Engineer: The target is a glutaredoxin domain-containing protein from Fungi incertae sedis.

Target sequence: MSRAALDKINQLIASNAVMVFSKSYCPYCRRAKGALDDLKVAYNALELDMTNDGSDLQAALKELTGQRTVPNIFIHQKHIGGCDDLLAGITNQSVQQLLTSKST

Starting nanobody, numbered sequentially along the chain: EVQLLESGGGEVQPGGSLRLSCAASGFLVSSDPSSWYRQAPGKQREWVSVIFSGGGTDYAESVKGRFTISRDNAKNTLYLQMSSLRAEDTAVYYCAKYVDTEDDDRHYWGQGTLVTVKP

This is the structural model for those sequences.
């Protein structure tokens, strides 16, 4: 796991209210993005399969969060988890609450 | 070894119907998401539809209401029922399997089956 990859992950998480680490061909990533679109939530996505440092970034995400899988989702710097975690948080309203509250 | 083999492609008139099949081996179509993609001549491959392990489905906007993804778990086979076909549906259709685990993630593709909608 490289220090540069960890710094990039942390910068992306800090600079985006909703940050989705994704792979362009992943059906769960598509489902998660669709759920955010349905809520009319702006998000940024980084497609790990489309960047030269994608595997380094994925390893850094595992080190930071314990989660290697995509989608890997952060809202106001809080680690939400994957697609199932996002959908559960939408169903129980915790995601909507987090989107209207800012955490530091 | 994961293998995917598409069949059922052919020529059809506009407004016609075809059913594509994808025989799977090395995994269960019921246990992970299975998808259809297509690639028209000179264009990038585009997603068409997905069926998730729980049976939920989703479709690209361009095919909603015309295409239906399904599976037969006993035959370990994925299907795409296409109706109201249009010239823009002409493409090579691929079935695809996404595997994402804590240790590995991979995307497996079939060889493709050609669908031609004659103008």
């Amino acid at each position: 796991m490289s220090r540069a990859a960890l710094d990039k992950i942390n910068q992306l998480i800090a600079s985006n209210a909703v940050m989705v680490f994704s792979k362009s061909y992943c059906p769960y990533c598509r489902r998660a993005k669709g759920a955010l679109d349905d809520l009319k939530v702006a998000y940024n996505a980084l497609e790990l399969d489309m960047t030269n440092d994608g595997s380094d970034l994925q390893a850094a995400l595992k080190e930071l969060t314990g989660q290697r899988t995509v989608p890997n989702i952060f809202i106001h710097q809080k680690h939400i988890g994957g697609c199932d975690d996002l959908l559960a948080g939408i169903t129980n309203q915790s995601v909507q609450q987090l989107l209207t509250s800012k955490s530091t | 070894e994961v293998q995917l083999l598409e069949s059922g492609g052919g020529e059809v008139q506009p407004g016609g119907s075809l059913r594509l099949s994808c025989a799977a081996s090395g995994f269960l179509v019921s246990s992970d998401p299975s998808s259809w993609y297509r690639q028209a001549p000179g264009k990038q491959r585009e997603w068409v539809s997905v069926i998730f392990s729980g049976g939920g489905t989703d479709y690209a906007e361009s095919v909603k209401g015309r295409f239906t993804i399904s599976r037969d778990n006993a035959k370990n086979t994925l299907y795409l029922q296409m109706s109201s076909l249009r010239a823009e549906d002409t493409a090579v259709y691929y079935c695809a399997k996404y595997v994402d685990t804590e240790d590995d993630d991979r995307h497996y593709w079939g060889q493709g089956t050609l669908v031609t909608v004659k103008p």

Analyst: Every structure and binding outcome here is a computed prediction, not a measurement.

Engineer: The first mutant is S35K, at a CDR1 serine that only grazes the target's Pro27. What would you expect against the target?

Analyst: Expect weaker binding, likely. No reliable bound structure emerges, so I can only infer that a long, charged lysine fits poorly beside the proline ring. The start remains the template, meaning the best design so far.

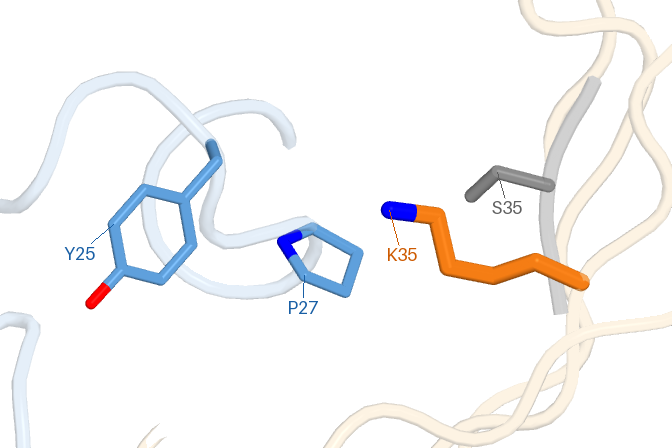
S35K beside target Tyr25 and Pro27, with the old side chain gray, the new one orange and target residues blue. Each close-up shows one of several predicted models, with close polar atoms joined by dashes; the text follows the consensus of the predictions, so the two can differ.

Engineer: The binder's Phe52, in CDR2, rests against target Pro27, Tyr28 and Arg31. Is F52D an improvement or a regression?

Analyst: A predicted regression, with no dependable placement on the target. Aspartate could in principle pair with arginine, but it probably cannot replace a broad ring lying against these helical residues.

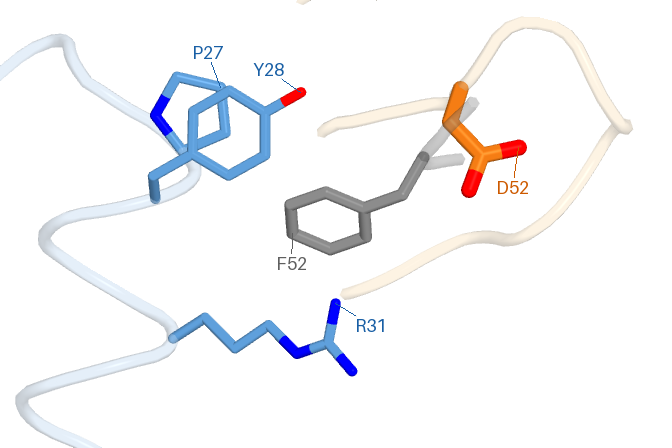
F52D with target Pro27, Tyr28 and Arg31.

Engineer: In CDR3, Tyr98 lies against the target's Tyr25, Cys26 and Pro27. Would Y98I bind weaker than the template, or stronger?

Analyst: Weaker, most likely. The modelled complex is too uncertain to give contacts. A short, branched isoleucine presumably covers less of this patch than tyrosine does.

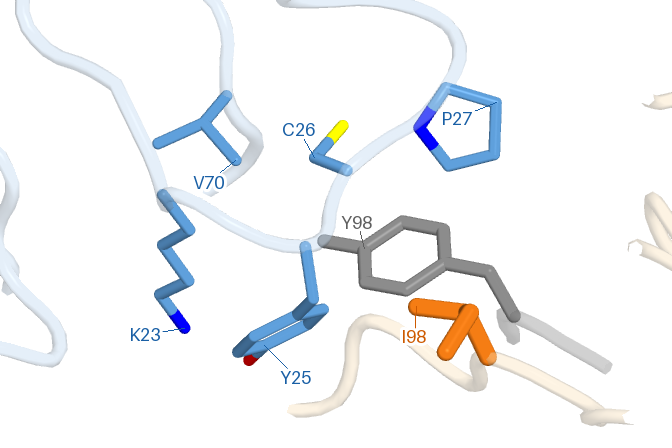
Y98I with target Lys23, Tyr25, Cys26, Pro27 and Val70.

Engineer: F52Q puts glutamine in place of the binder ring that meets target Pro27, Tyr28 and Arg31. Is binding up, down or flat?

Analyst: Down, by prediction, again without a trustworthy structure. Glutamine is neutral, so aspartate's charge is unlikely to be the whole problem at this position. Both changes remove the ring.

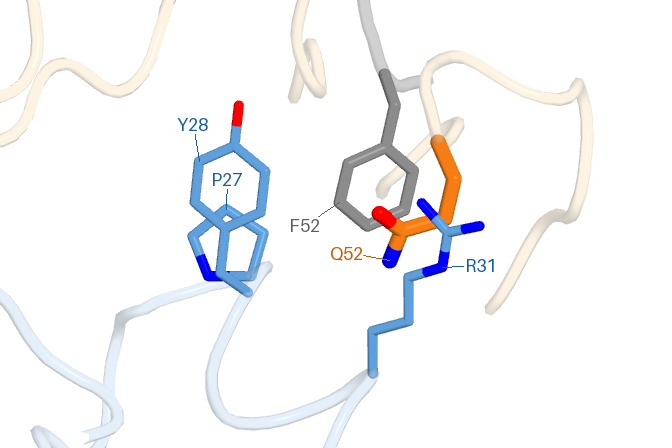
F52Q with target Pro27, Tyr28 and Arg31.

Engineer: Y98R+D103N changes two CDR3 residues: the tyrosine on target Tyr25, Cys26 and Pro27, and an aspartate with no lasting contact. What would you expect?

Analyst: Expect weaker binding, with no clear bound arrangement. Losing the tyrosine is a plausible cause, given Y98I, but the two changes are not separated here.

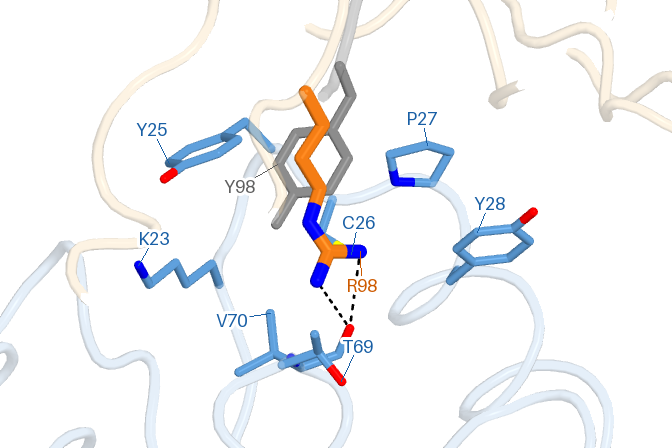
Y98R among target residues including Tyr25, Cys26, Pro27 and Tyr28.

Engineer: Also in CDR3, Thr101 has no regular partner, while Glu102 forms a salt bridge with target Lys62. Is T101S+E102L an improvement or a regression?

Analyst: Neither; it is predicted to perform on par, so the template stays. The bridge goes, but the new leucine leans on target Arg68 and the serine brushes it. Packing along the arginine may offset the lost charge pair, or that pair may contribute little.

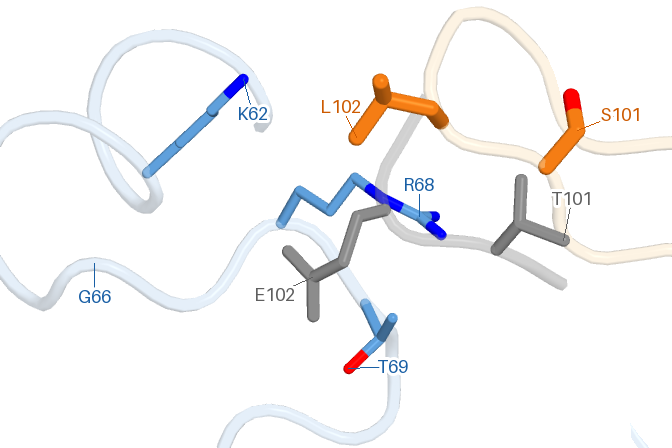
T101S+E102L with target Lys62, Gly66, Arg68 and Thr69.

Engineer: Pro33 in CDR1 sits against the target's Pro27 and Tyr28. Would P33I bind weaker or stronger?

Analyst: Weaker, the prediction says, and the binder finds no convincing position. Isoleucine is also nonpolar, so proline's compact shape or its restraint on the loop may be what counts.

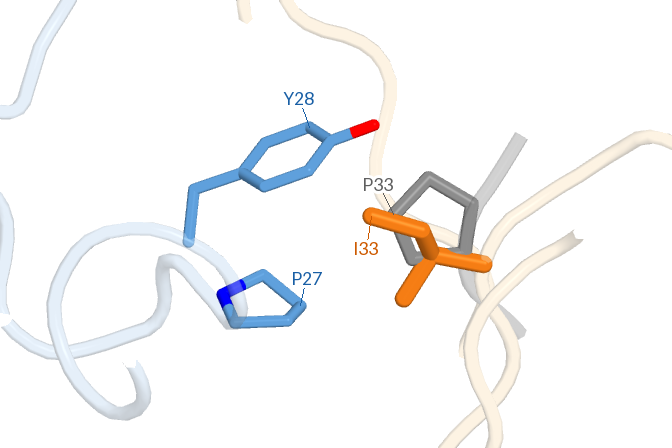
P33I with target Pro27 and Tyr28.

Engineer: Gly54 in CDR2 makes no consistent contact. Up, down or flat after G54D?

Analyst: Up, by a large predicted margin. The new aspartate forms a salt bridge with target Arg31, while the binder's Val50 eases away from target Pro27. The gain probably comes from giving a charge partner to an arginine that the binder's Phe52 already lies against. This mutant becomes the template.

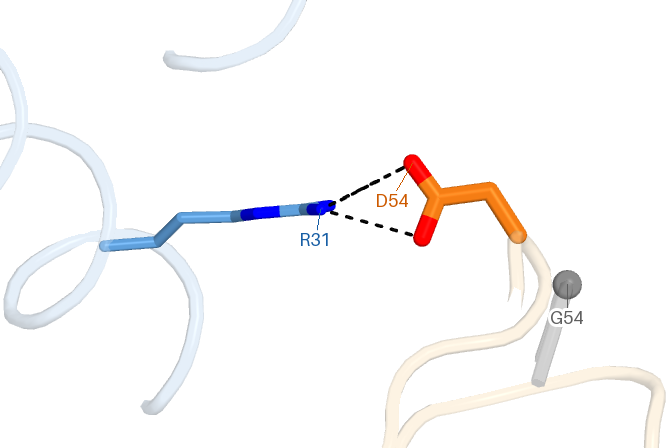
G54D with target Arg31.

Engineer: In that template, Asp100 of CDR3 only skims the target's Thr69 and Val70. What would you expect from D100Q?

Analyst: Expect stronger binding, probably. Glutamine settles against target Thr69 and hydrogen bonds to the backbone of Val70. Its extra length and its amide, which can donate a hydrogen bond, seem to suit this target loop. The template now carries G54D+D100Q.

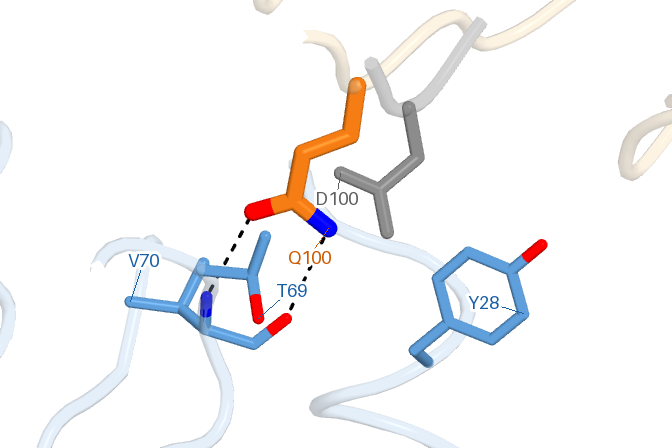
D100Q with target Tyr28, Thr69 and Val70.

Engineer: Val50 in CDR2 now just brushes target Pro27, and His107 in CDR3 rests on target Tyr25 and Pro27. Is V50L+H107W an improvement or a regression?

Analyst: A large predicted regression. Both new side chains meet target Pro27, and the tryptophan hydrogen bonds to the backbone of target Tyr25. Target Tyr28 also gains a hydrogen bond from binder Asp32 and packing from binder Gln100. These contacts do not explain the loss. Added bulk might strain the fit, but neither change can be singled out.

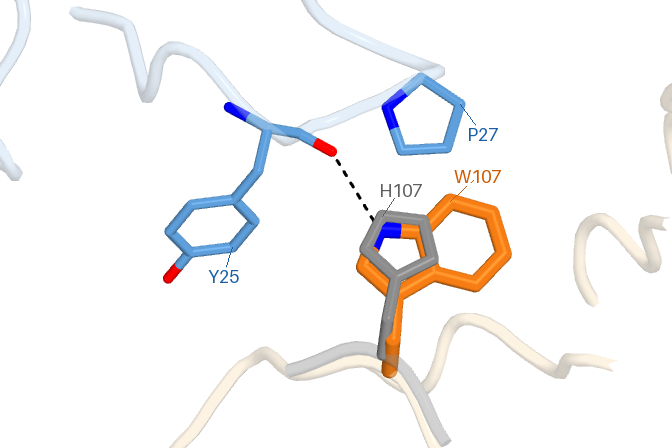
H107W with target Tyr25 and Pro27.

Engineer: The template's Tyr98 spans target Tyr25, Cys26, Pro27 and Tyr28. Would Y98L bind weaker or stronger?

Analyst: Much weaker, as modelled. Leucine keeps the rest of that patch but misses Tyr28, and binder His107 leaves target Pro27. Elsewhere, binder Val50 returns to that proline, and binder Tyr37 and Asp103 gain hydrogen bonds involving backbone atoms, with target Tyr25 and Arg68 respectively. Apparently none of this replaces the tyrosine's reach and flat face.

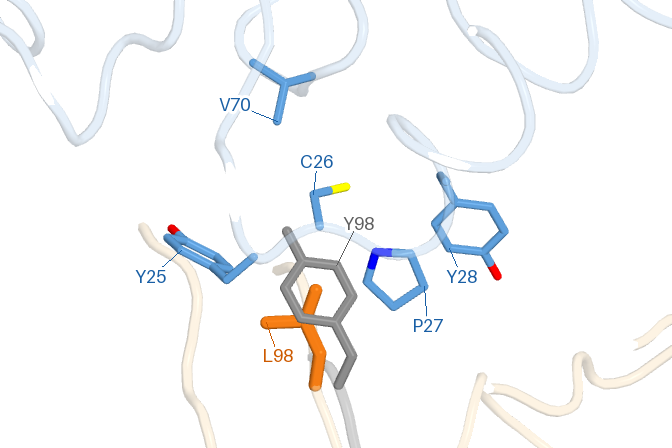
Y98L with target Tyr25, Cys26, Pro27, Tyr28 and Val70.

Engineer: Binder Gln100 holds target Thr69 and the Val70 backbone, while binder His107 covers target Tyr25 and Pro27. Up, down or flat after Q100Y+H107V?

Analyst: Sharply down in the prediction. The tyrosine keeps glutamine's contacts and adds target Tyr28, while the valine reaches only target Tyr25. Binder Tyr37 gains a hydrogen bond to that residue's backbone, and binder Asp104 a salt bridge with target Lys23. Uncovering the proline may hurt, though this pair alone cannot show which change is responsible.

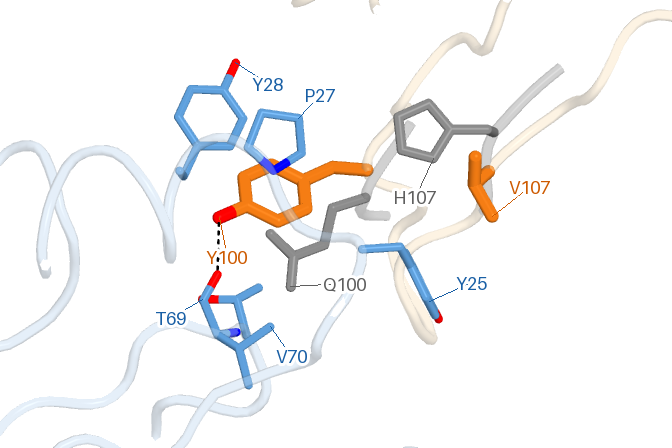
Q100Y+H107V with target Tyr25, Pro27, Tyr28, Thr69 and Val70.

Engineer: What would you expect from H107V alone, replacing the histidine on target Tyr25 and Pro27?

Analyst: Expect weaker binding, though the drop is smaller than for the pair. Valine again keeps target Tyr25 and loses Pro27. Histidine's longer, flat side chain probably fits this surface better.

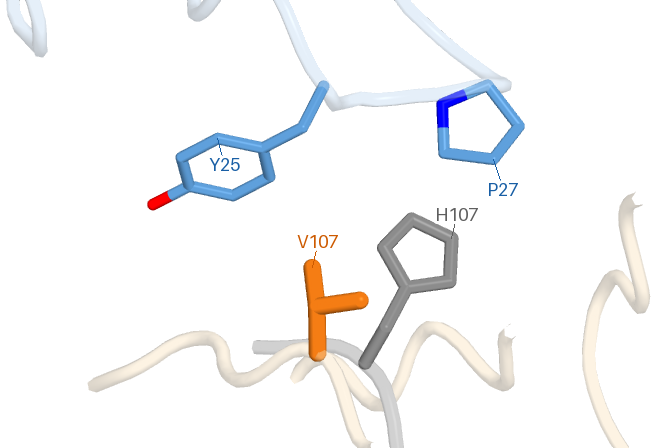
H107V with target Tyr25 and Pro27.

Engineer: The binder's Thr101 still has no persistent contact. Is T101S by itself an improvement or a regression?

Analyst: Neither; predicted binding is on par. Serine does not engage the target either, so the missing methyl group seems unimportant. The template keeps threonine.

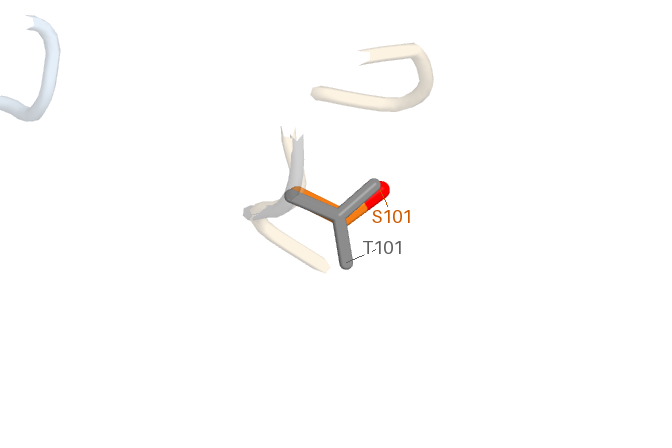
T101S, with no target residue near enough to be drawn.

Engineer: Asp105 in CDR3 makes a salt bridge with target Lys23. Would D105F bind weaker or stronger?

Analyst: Far weaker, by prediction. Phenylalanine lies against target Lys23 and Tyr25 but cannot pair with the charge. Binder Gln100 loses its hydrogen bond to target Val70, and binder His107 slips off target Pro27, although binder Asp103 gains a bridge to target Arg68. The aspartate at 105 may help seat the whole of CDR3.

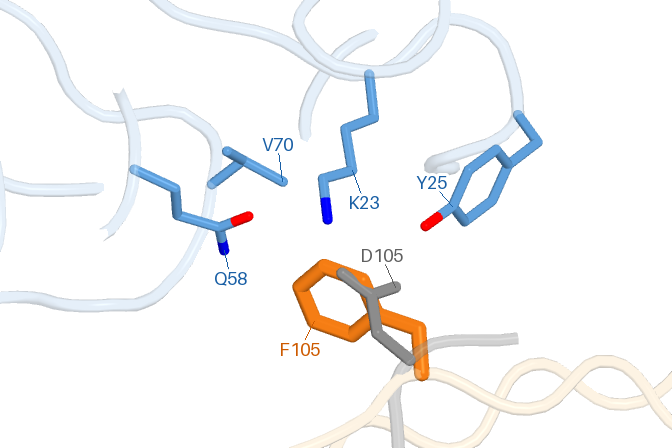
D105F with target Lys23, Tyr25, Gln58 and Val70.

Engineer: Neither Ser34 in CDR1 nor Ser53 in CDR2 stays in touch with the target. Up, down or flat after S34M+S53P?

Analyst: Up, as computed. The methionine has no stable contact, the proline only grazes target Tyr28, and binder His107 comes off target Pro27, so the contacts explain little. Proline might stiffen CDR2, or methionine might improve packing within the binder, but neither is isolated. Both join the template.

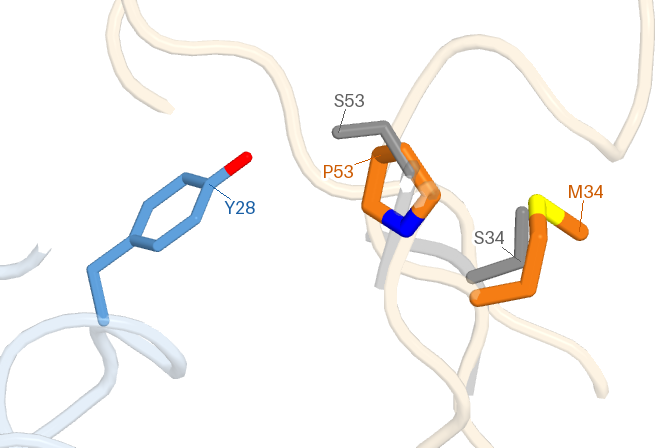
S34M+S53P with target Tyr28.

Engineer: On this template, Gln100 still meets target Thr69 and bonds to the Val70 backbone. What would you expect from Q100Y alone?

Analyst: Expect roughly unchanged binding. Tyrosine preserves those contacts and reaches target Tyr28. Binder Asp104 pairs with target Lys23 and binder Asp105 hydrogen bonds to target Tyr25, but the bridge from binder Glu102 to target Lys62 disappears. Gains and losses may cancel, or the preserved backbone bond may be what matters. Glutamine stays.

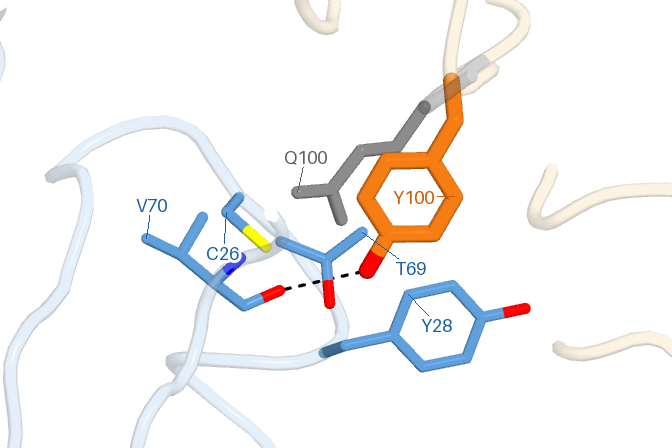
Q100Y with target Cys26, Tyr28, Thr69 and Val70.

Engineer: F52L puts leucine where the binder's phenylalanine meets target Pro27, Tyr28 and Arg31. An improvement or a regression?

Analyst: A large regression in predicted binding. Leucine retains only target Arg31, although binder Val50 closes in on target Pro27. Taken with the aspartate and glutamine mutants, this suggests that the site needs a broad ring, and that being hydrophobic is not enough.

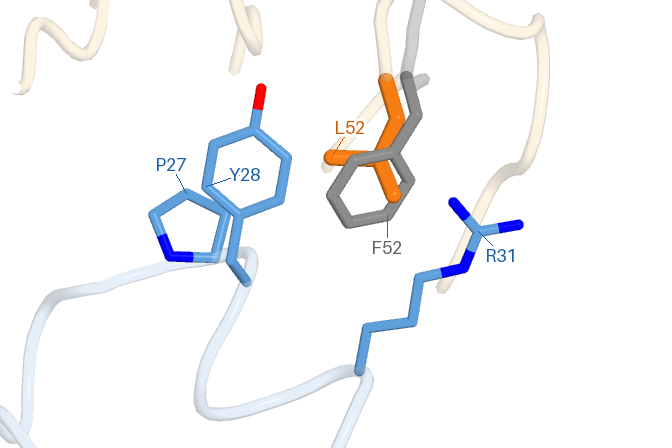
F52L with target Pro27, Tyr28 and Arg31.

Engineer: Y98N replaces the binder tyrosine lying across target Tyr25 through Tyr28. Would it bind weaker or stronger?

Analyst: Much weaker, the prediction says. Asparagine touches only target Pro27, and binder Gln100 shifts from target Thr69 to Cys26. A small polar side chain probably leaves too much of the patch uncovered.

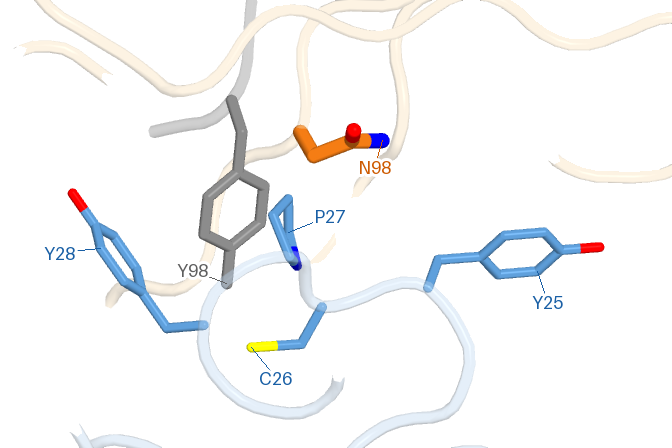
Y98N with target Tyr25, Cys26, Pro27 and Tyr28.

Engineer: Which design ranks best overall?

Analyst: The template carrying S34M+S53P+G54D+D100Q. It is predicted to bind far better than the start, and its interface is modelled with confidence.

Its sequence is: EVQLLESGGGEVQPGGSLRLSCAASGFLVSSDPMSWYRQAPGKQREWVSVIFPDGGTDYAESVKGRFTISRDNAKNTLYLQMSSLRAEDTAVYYCAKYVQTEDDDRHYWGQGTLVTVKP

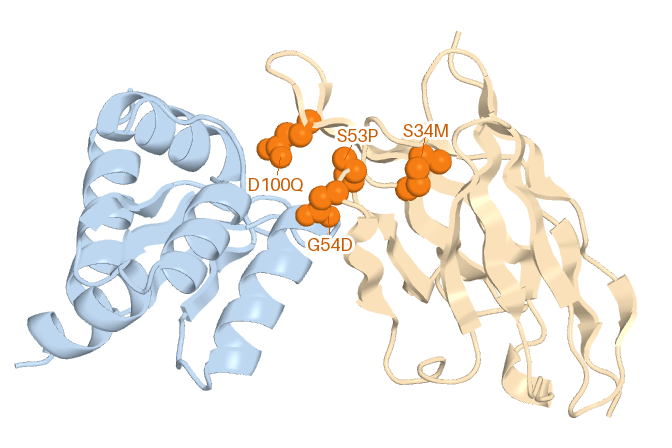
The whole final complex, with the target pale blue, the binder pale orange and the side chains that differ from the start as orange spheres.

Engineer: What does this target want from a binder?

Analyst: The predictions favor rings over the target's stretch from Tyr25 to Tyr28. The binder's Tyr98 spans it, Phe52 and Pro33 cover target Pro27 and Tyr28, and binder His107 rests on target Tyr25. Framework Trp47 lies against target Arg30, though no mutant probes its importance.

Around that core, they favor acidic side chains facing the target's positive charges, chiefly binder Asp54 at target Arg31 and binder Asp105 at target Lys23. The bridge from binder Glu102 to target Lys62 looks more replaceable. Binder position 100 suits a side chain that reaches target Thr69 and hydrogen bonds to the Val70 backbone, as glutamine and tyrosine both do. The binder's Met34 and Pro53 are favored as a pair, and position 101 accepts serine or threonine.

The predictions argue against trading the binder's rings for aliphatic or small polar side chains, placing lysine at 35, putting phenylalanine in place of the acid at 105, or enlarging 50 and 107 together. They favor keeping the ring packing and its flanking aspartates intact over simply adding contacts.